# Editing a minibinder against a MarR family regulator

The target was a MarR family transcriptional regulator from Gammaproteobacteria.

Target sequence: MTSPILSSELRRFIYTIDSIPELEAMLLLHQVLTQVWDENSIAKRLYVSNQDAAVMLQKIAAAGICRVVQEPSQGFIYHPASDELGELIDQLAIYYPRNLIEVTNMIHSKASSSSRVQQFADAFKFFKDK

Starting binder sequence: SLRSQIRQLAGFMEDSLRQLRDLRAAYEAKVRAIEASGSPDVARRLRRARRVFETLASQETSPFNVLAMLRRRKIEELRNQ

Predicted structure:
């Protein structure tokens, strides 16, 4: 009676996540509700660049999962915009450590729906006019 | 099973390496085009192209992060015994 079921809602939420470091950043924020994280502390913990950490945190904040704070230090603190979002992240925190390979497959399969070469090319569409 | 999970992880790592190789080739071609353009904005355009490349490359690190997490969990289990 200890294994959570992968609901349709949790499955859909996982498909919105772009990478495992992004997922792990959400769970670091979730782990201690009063802990403030910044780009440097996330980057150090997840072995990513400070730039990648900043992009991930901004996306997570835009999704309504955390918010920017100035106290006790400048950074990001866990703050889900709705009870439903908070419940999804609670479920993810239980499901992911028990199902690492399955969740990785879900995130990796989404990434392969459009090649990285195509995504790179798409980033410069407007520069074609010049 | 663990054996099945390892096989799946190896497959994801191979696919990620192929995506990274192709992405790097596309990035290098973009850099050459920017340098050949004669544009006064070369430095800014190079910085943007590098940032886009680095962002997309980092998104392909998921299988390697899972491997690192499994290794850290195993080390912690051994220390607690």
């Amino acid at each position: 009676m200890t294994s959570p079921i992968l609901s349709s809602e949790l499955r859909r939420f996982i498909y919105t996540i772009d990478s495992i470091p992004e997922l792990e950043a959400m769970l670091l924020l979730h782990q201690v509700l009063t802990q403030v994280w910044d780009e440097n502390s996330i980057a150090k913990r997840l072995y990513v660049s400070n730039q990648d950490a900043a992009v991930m945190l901004q996306k997570i904040a835009a999704a309504g999962i955390c918010r920017v704070v100035q106290e006790p230090s400048q950074g990001f603190i866990y703050h889900p915009a709705s009870d439903e979002l908070g419940e999804l992240i609670d479920q993810l925190a239980i499901y992911y450590p028990r199902n690492l390979i399955e969740v990785t497959n879900m995130i990796h399969s989404k990434a392969s729906s459009s090649s990285r070469v195509q995504q790179f090319a798409d980033a410069f569409k407007f520069f074609k006019d010049k | 099973s663990l054996r099945s999970q390892i096989r799946q992880l190896a497959g994801f790592m191979e696919d990620s390496l192929r995506q990274l190789r192709d992405l790097r080739a596309a990035y290098e071609a973009k850099v050459r085009a920017i340098e050949a353009s004669g544009s006064p904005d070369v430095a800014r355009r190079l910085r943007r192209a590098r940032r886009v490349f680095e962002t997309l490359a980092s998104q392909e690190t998921s299988p390697f992060n899972v491997l690192a997490m499994l290794r850290r969990r195993k080390i912690e289990e051994l220390r607690n015994q």

All structures and binding effects here are computed estimates that would need confirming by experiment.

1. A49L, in the binder's second helix, was predicted to weaken binding relative to the reference (the best design so far, here the starting one). Leucine adds greasy bulk, which can fill a gap but can also crowd a site sized for alanine. Neither design had a dependable placement on the target, so contacts could not explain the loss. The edit was dropped.

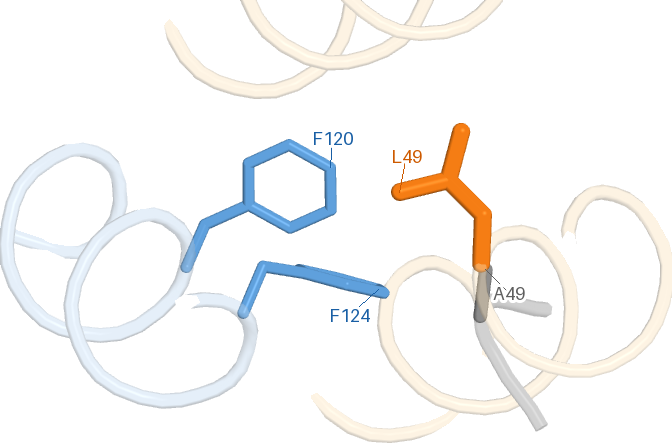
Close-up of A49L near the target's F120 and F124, with the old side chain gray, the new one orange and target residues blue. Only one of the repeated predictions is pictured each time, with dashes for its possible hydrogen bonds; some don't hold up in repeat predictions, and the text doesn't count them.

2. In comparison to the reference, the binder carrying V66P showed a predicted loss of affinity. Proline lacks the backbone NH that helical hydrogen bonding needs, so it may have disturbed the second helix. Both poses were too uncertain to check this, and V66 stayed.

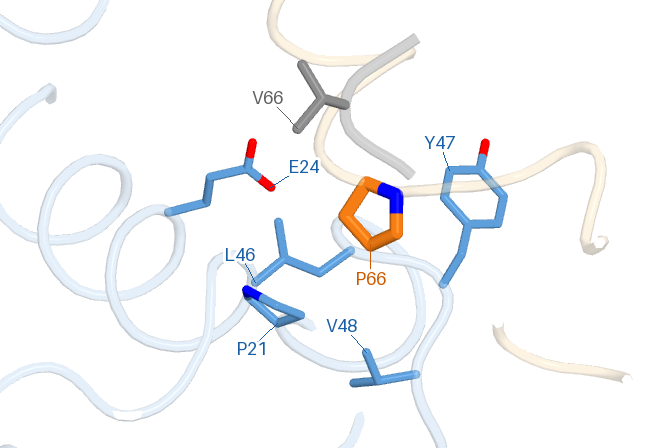
V66P with the target's P21, E24, L46, Y47 and V48, the old binder laid onto the new pose.

3. The Q59L variant was expected to bind less tightly than the reference. The edit replaced an amide on the second helix, able to donate and accept hydrogen bonds, with a hydrocarbon that can do neither. No reliable contacts were available for either residue, and glutamine was retained.

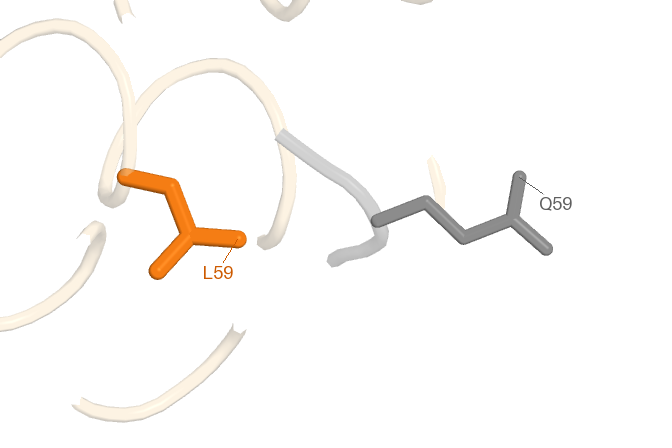
Q59L, with the old binder laid onto the new pose and no target residue near enough to draw.

4. For R73W, the prediction was weaker binding. A flexible, positively charged side chain late in the second helix became a rigid, neutral ring system. Tryptophan offers a broad packing surface but needs a matching site. The binder's placement remained uncertain, leaving the cause open, and the edit was discarded.

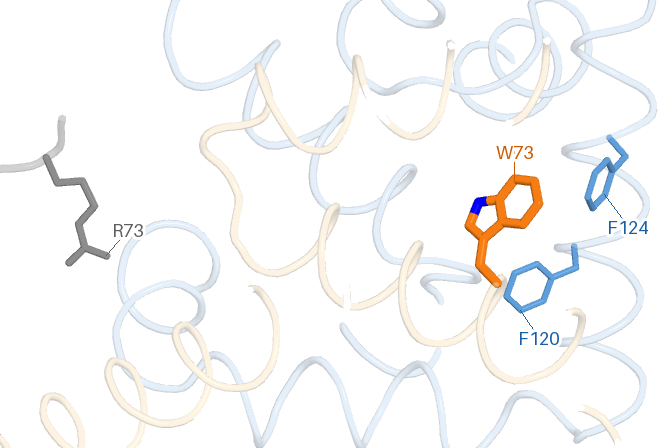
R73W with the target's F120 and F124, the old binder laid onto the new pose.

5. Against the reference, E60K lowered the computed affinity. Reversing this charge on the second helix could turn attraction to a basic neighbor into repulsion, although no trustworthy pose identified such a neighbor for either design. E60 was kept.

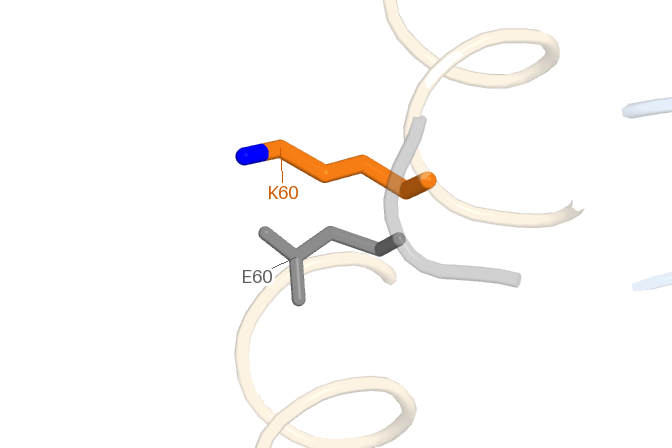
E60K, with the old binder superimposed on the new pose and no target residue within drawing range.

6. The Y27I variant was predicted to hold the target less well than the reference. Isoleucine kept this first-helix position hydrophobic but gave up tyrosine's flat ring, hydroxyl and reach. With neither binder convincingly docked, the loss could not be traced to a contact, and tyrosine stayed.

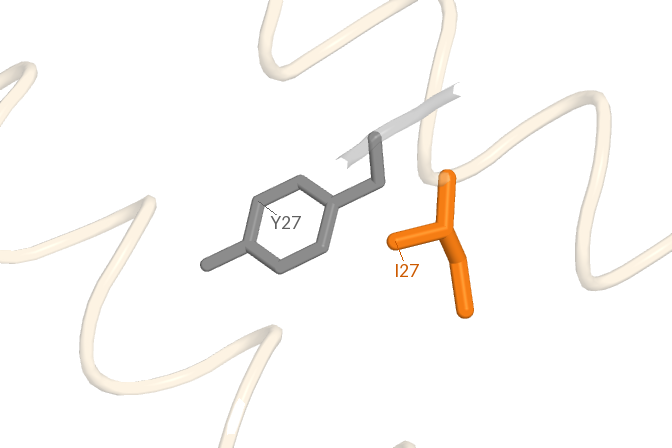
Y27I, with the old binder laid onto the new pose and no target residue close enough to show.

7. With L23K, modelled binding was weaker. The edit put a positive charge in place of a hydrophobic side chain on the first helix. Burying a charge without a partner is costly, but the poses were too doubtful to show whether that happened here. It was not carried forward.

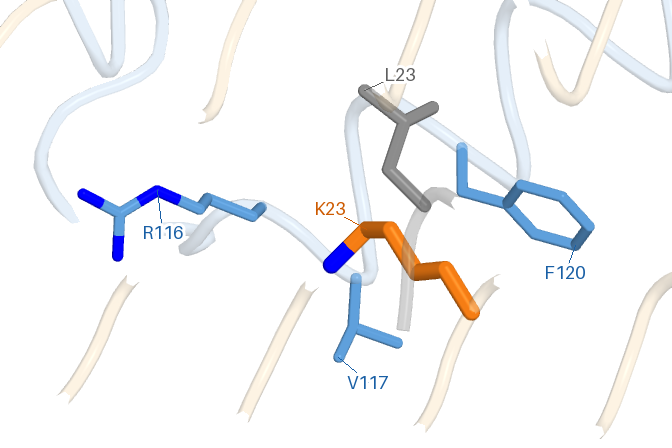
Close-up of L23K with the target's R116, V117 and F120.

8. Compared with the reference, the binder carrying L23D showed reduced predicted affinity. Again there were no dependable contacts to inspect. Since charges of both signs had now fared worse at this first-helix position, a plausible inference was that leucine's nonpolar character mattered. L23 remained.

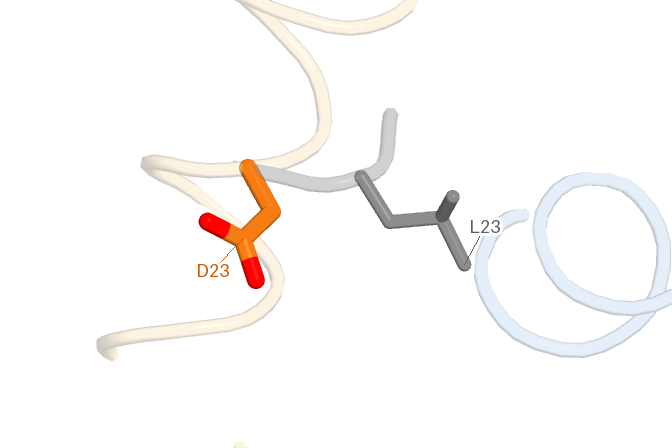
L23D, with the old binder overlaid on the new pose and no target residue near enough to draw.

9. The Q59W variant was expected to bind more weakly than the reference. Like leucine before it, tryptophan replaced the second-helix amide with a largely nonpolar group. The two results suggested a preference for glutamine's polar chemistry, though the uncertain poses could not confirm it. The edit was set aside.

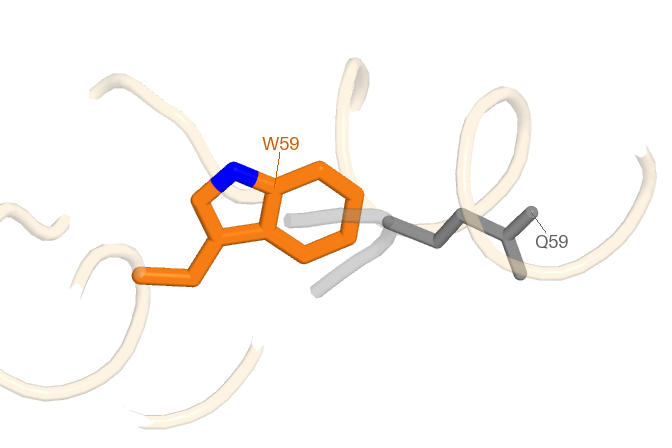
Q59W, with the old binder laid onto the new pose and no target residue within drawing range.

10. For F53K, the calculation gave weaker binding. An aromatic ring on the second helix became a charged chain, possibly removing packing that supported the binder's own fold. Neither design docked reliably enough to offer an explanation at the interface, and the starting design remained the reference.

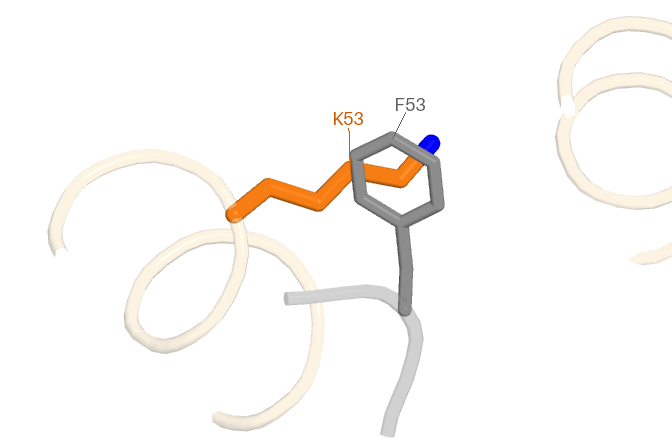
F53K, with the old binder superimposed on the new pose and no target residue close enough to show.

11. In comparison to the reference, the binder carrying S62T showed a large predicted gain in affinity. The serine design had no dependable placement, whereas this variant settled into a defined one. T62, in the second helix, packed against the target's P21, V48 and D52 and hydrogen-bonded to D52. Threonine keeps serine's hydroxyl and adds a methyl group, a combination that plausibly suited an acidic residue beside a small nonpolar patch. The gain came with a whole interface becoming defined, however, so it could not be assigned to the methyl's contacts alone. This variant became the reference.

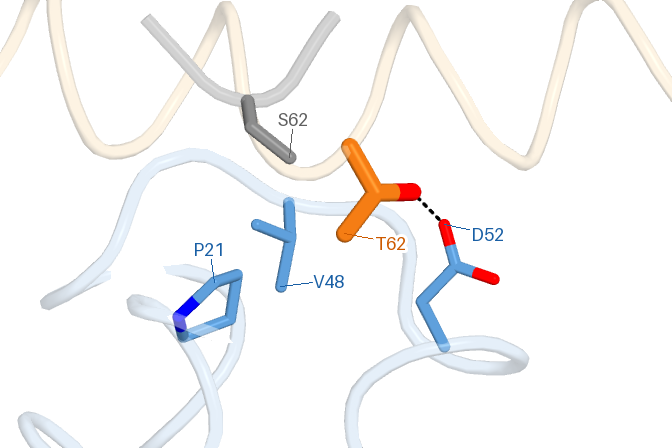
S62T with the target's P21, V48 and D52, the old binder laid onto the new pose.

12. The P63G variant was predicted to bind more tightly than the reference. Both proline and glycine only grazed the target's P21. Elsewhere, the backbone of binder Q59 lost a hydrogen bond to target R116, and binder L67 stopped packing against target I20, so the contacts did not account for the gain. Proline restricts the backbone while glycine frees it, and the change may have let this stretch of the second helix sit more comfortably. The edit was carried forward alongside T62.

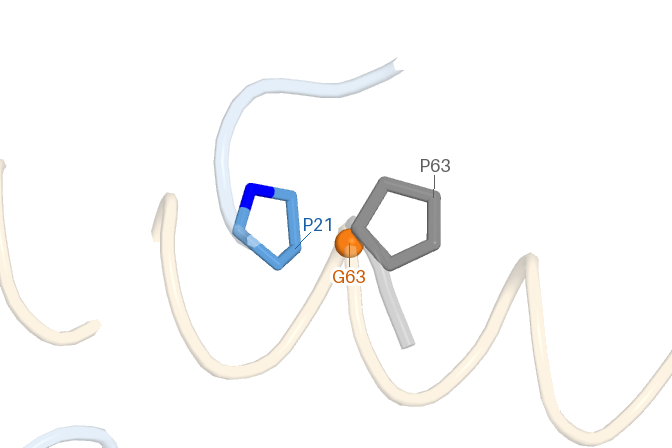
Close-up of P63G beside the target's P21.

13. With T62S, predicted binding improved. Serine kept the hydrogen bond to target D52 and the packing against V48, but gave up threonine's contact with P21. Farther along the helix, binder N65 gained packing against target Y47, and binder V66 against target L46. The smaller side chain may have allowed that neighboring turn to settle closer. This edit undid S62T, yet both steps were improvements in their own setting: threonine was favored beside P63 and serine beside G63. The best residue at one position evidently could depend on its neighbor. The variant with S62 and G63 became the reference.

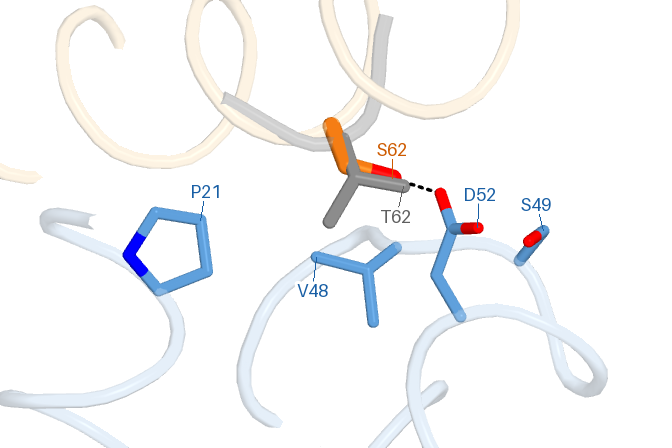
Close-up of T62S with the target's P21, V48, S49 and D52.

14. Relative to the reference, the binder carrying R48H showed essentially unchanged predicted affinity. Arginine, on the second helix, had packed against target F124 and D129, formed a salt bridge with D129 and hydrogen-bonded to the backbone of A123. The shorter, mostly neutral histidine kept the packing but lost both polar interactions. These may have contributed little overall, as often happens when water competes for the same groups. With no clear advantage from the edit, R48 was retained.

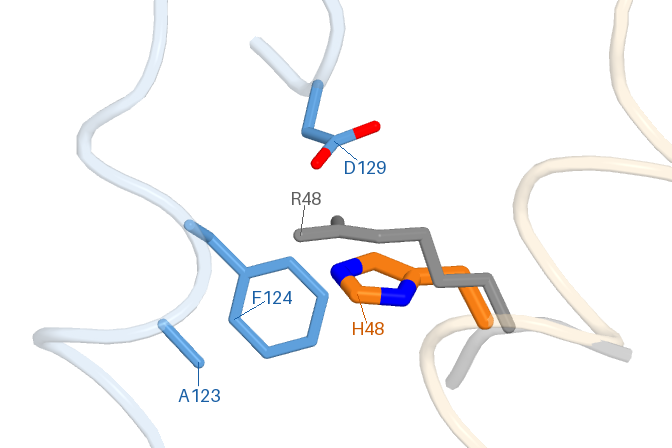
Close-up of R48H with the target's A123, F124 and D129.

15. The L9R variant was expected to bind far less well than the reference. Leucine, early in the first helix, had packed against target I101. With arginine there, the binder no longer had a reliable placement at all. A long, charged side chain is a poor partner for isoleucine's hydrocarbon surface, and it probably disrupted a hydrophobic contact that helped anchor this end of the helix. The edit was rejected.

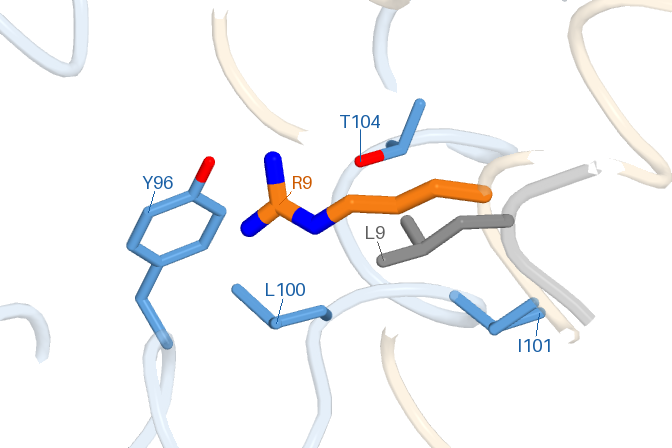
Close-up of L9R with the target's Y96, L100, I101 and T104.

16. For D22E, modelled binding was about the same. The edit lengthened an acidic side chain on the first helix by one carbon, and both versions only brushed target V117. Elsewhere, binder E60 gained packing against target R116 while binder V66 lost its contact with target I20. Such a peripheral position would be expected to tolerate a conservative swap. The reference kept D22.

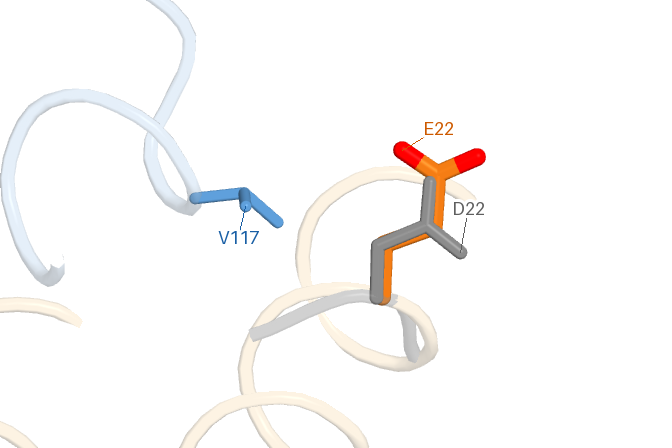
Close-up of D22E beside the target's V117.

17. In comparison to the reference, the binder carrying Y27D showed a large predicted loss of affinity. Tyrosine had packed against target F120, whereas the short, charged aspartate scarcely reached it. The pose shifted, and binder R45 lost its hydrogen bond to the backbone of target K130. Isoleucine had also fared worse here, albeit in the starting design, which suggested that the position benefited from a large aromatic ring and that hydrophobicity alone was not enough. Y27 stayed.

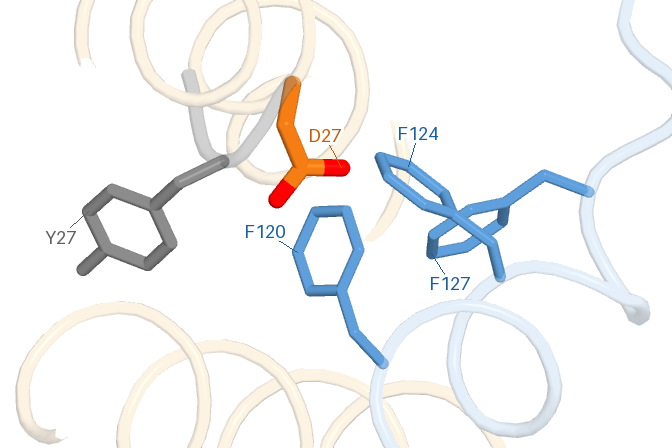
Y27D with the target's F120, F124 and F127, the old binder laid onto the new pose.

The best design overall was variant 13, which had a confidently modelled interface and was predicted to bind far better than the start. Because position 62 had returned to serine, its only net edit was P63G.

Final binder sequence: SLRSQIRQLAGFMEDSLRQLRDLRAAYEAKVRAIEASGSPDVARRLRRARRVFETLASQETSGFNVLAMLRRRKIEELRNQ

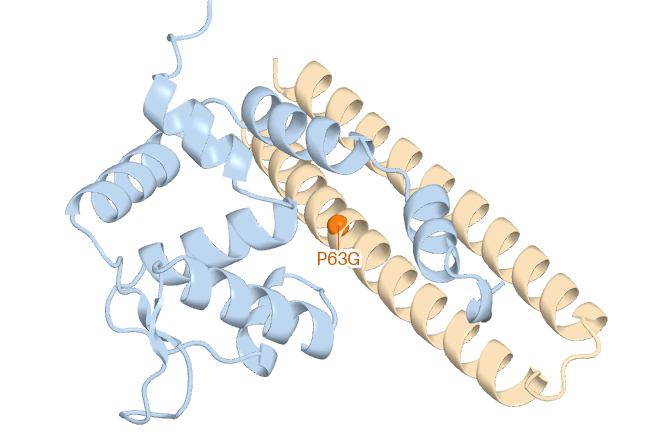
The whole final complex, with the target pale blue, the binder pale orange and the position that differs from the start shown as orange spheres.

The predictions favored a binder that covered the target's hydrophobic patches with nonpolar and aromatic side chains. Around target F120 and F124, the packing came from binder L23, A26, Y27, K30, A49, V52 and L56. The edits supported leucine at 23, an aromatic ring at 27 and a small residue at 49, though most of those comparisons lacked reliable poses. Binder L9 lay against target I101, with F12 nearby on target T104, N105 and H108. At another patch, binder V66 met target I20, P21 and L46, while binder N65 and M69 packed against target Y47.

The modelled polar contacts called for matched partners. Hydroxyls at binder S58 and S62 hydrogen-bonded to target D52. Binder Q59 and E60 engaged target R116 through a hydrogen bond and a salt bridge, and binder R73 paired with target E24, despite lying near the like-charged target R45. These pairings were consistent with the earlier losses at binder positions 59, 60 and 73, without proving their cause. Binder positions 22 and 48 each tolerated the one substitution tried.

Overall, the predictions favored glycine at binder position 63 with serine beside it at 62. They disfavored charges at 9, 23, 27 and 53, large hydrophobic replacements at 59 and 73, a positive charge at 60 and proline at 66.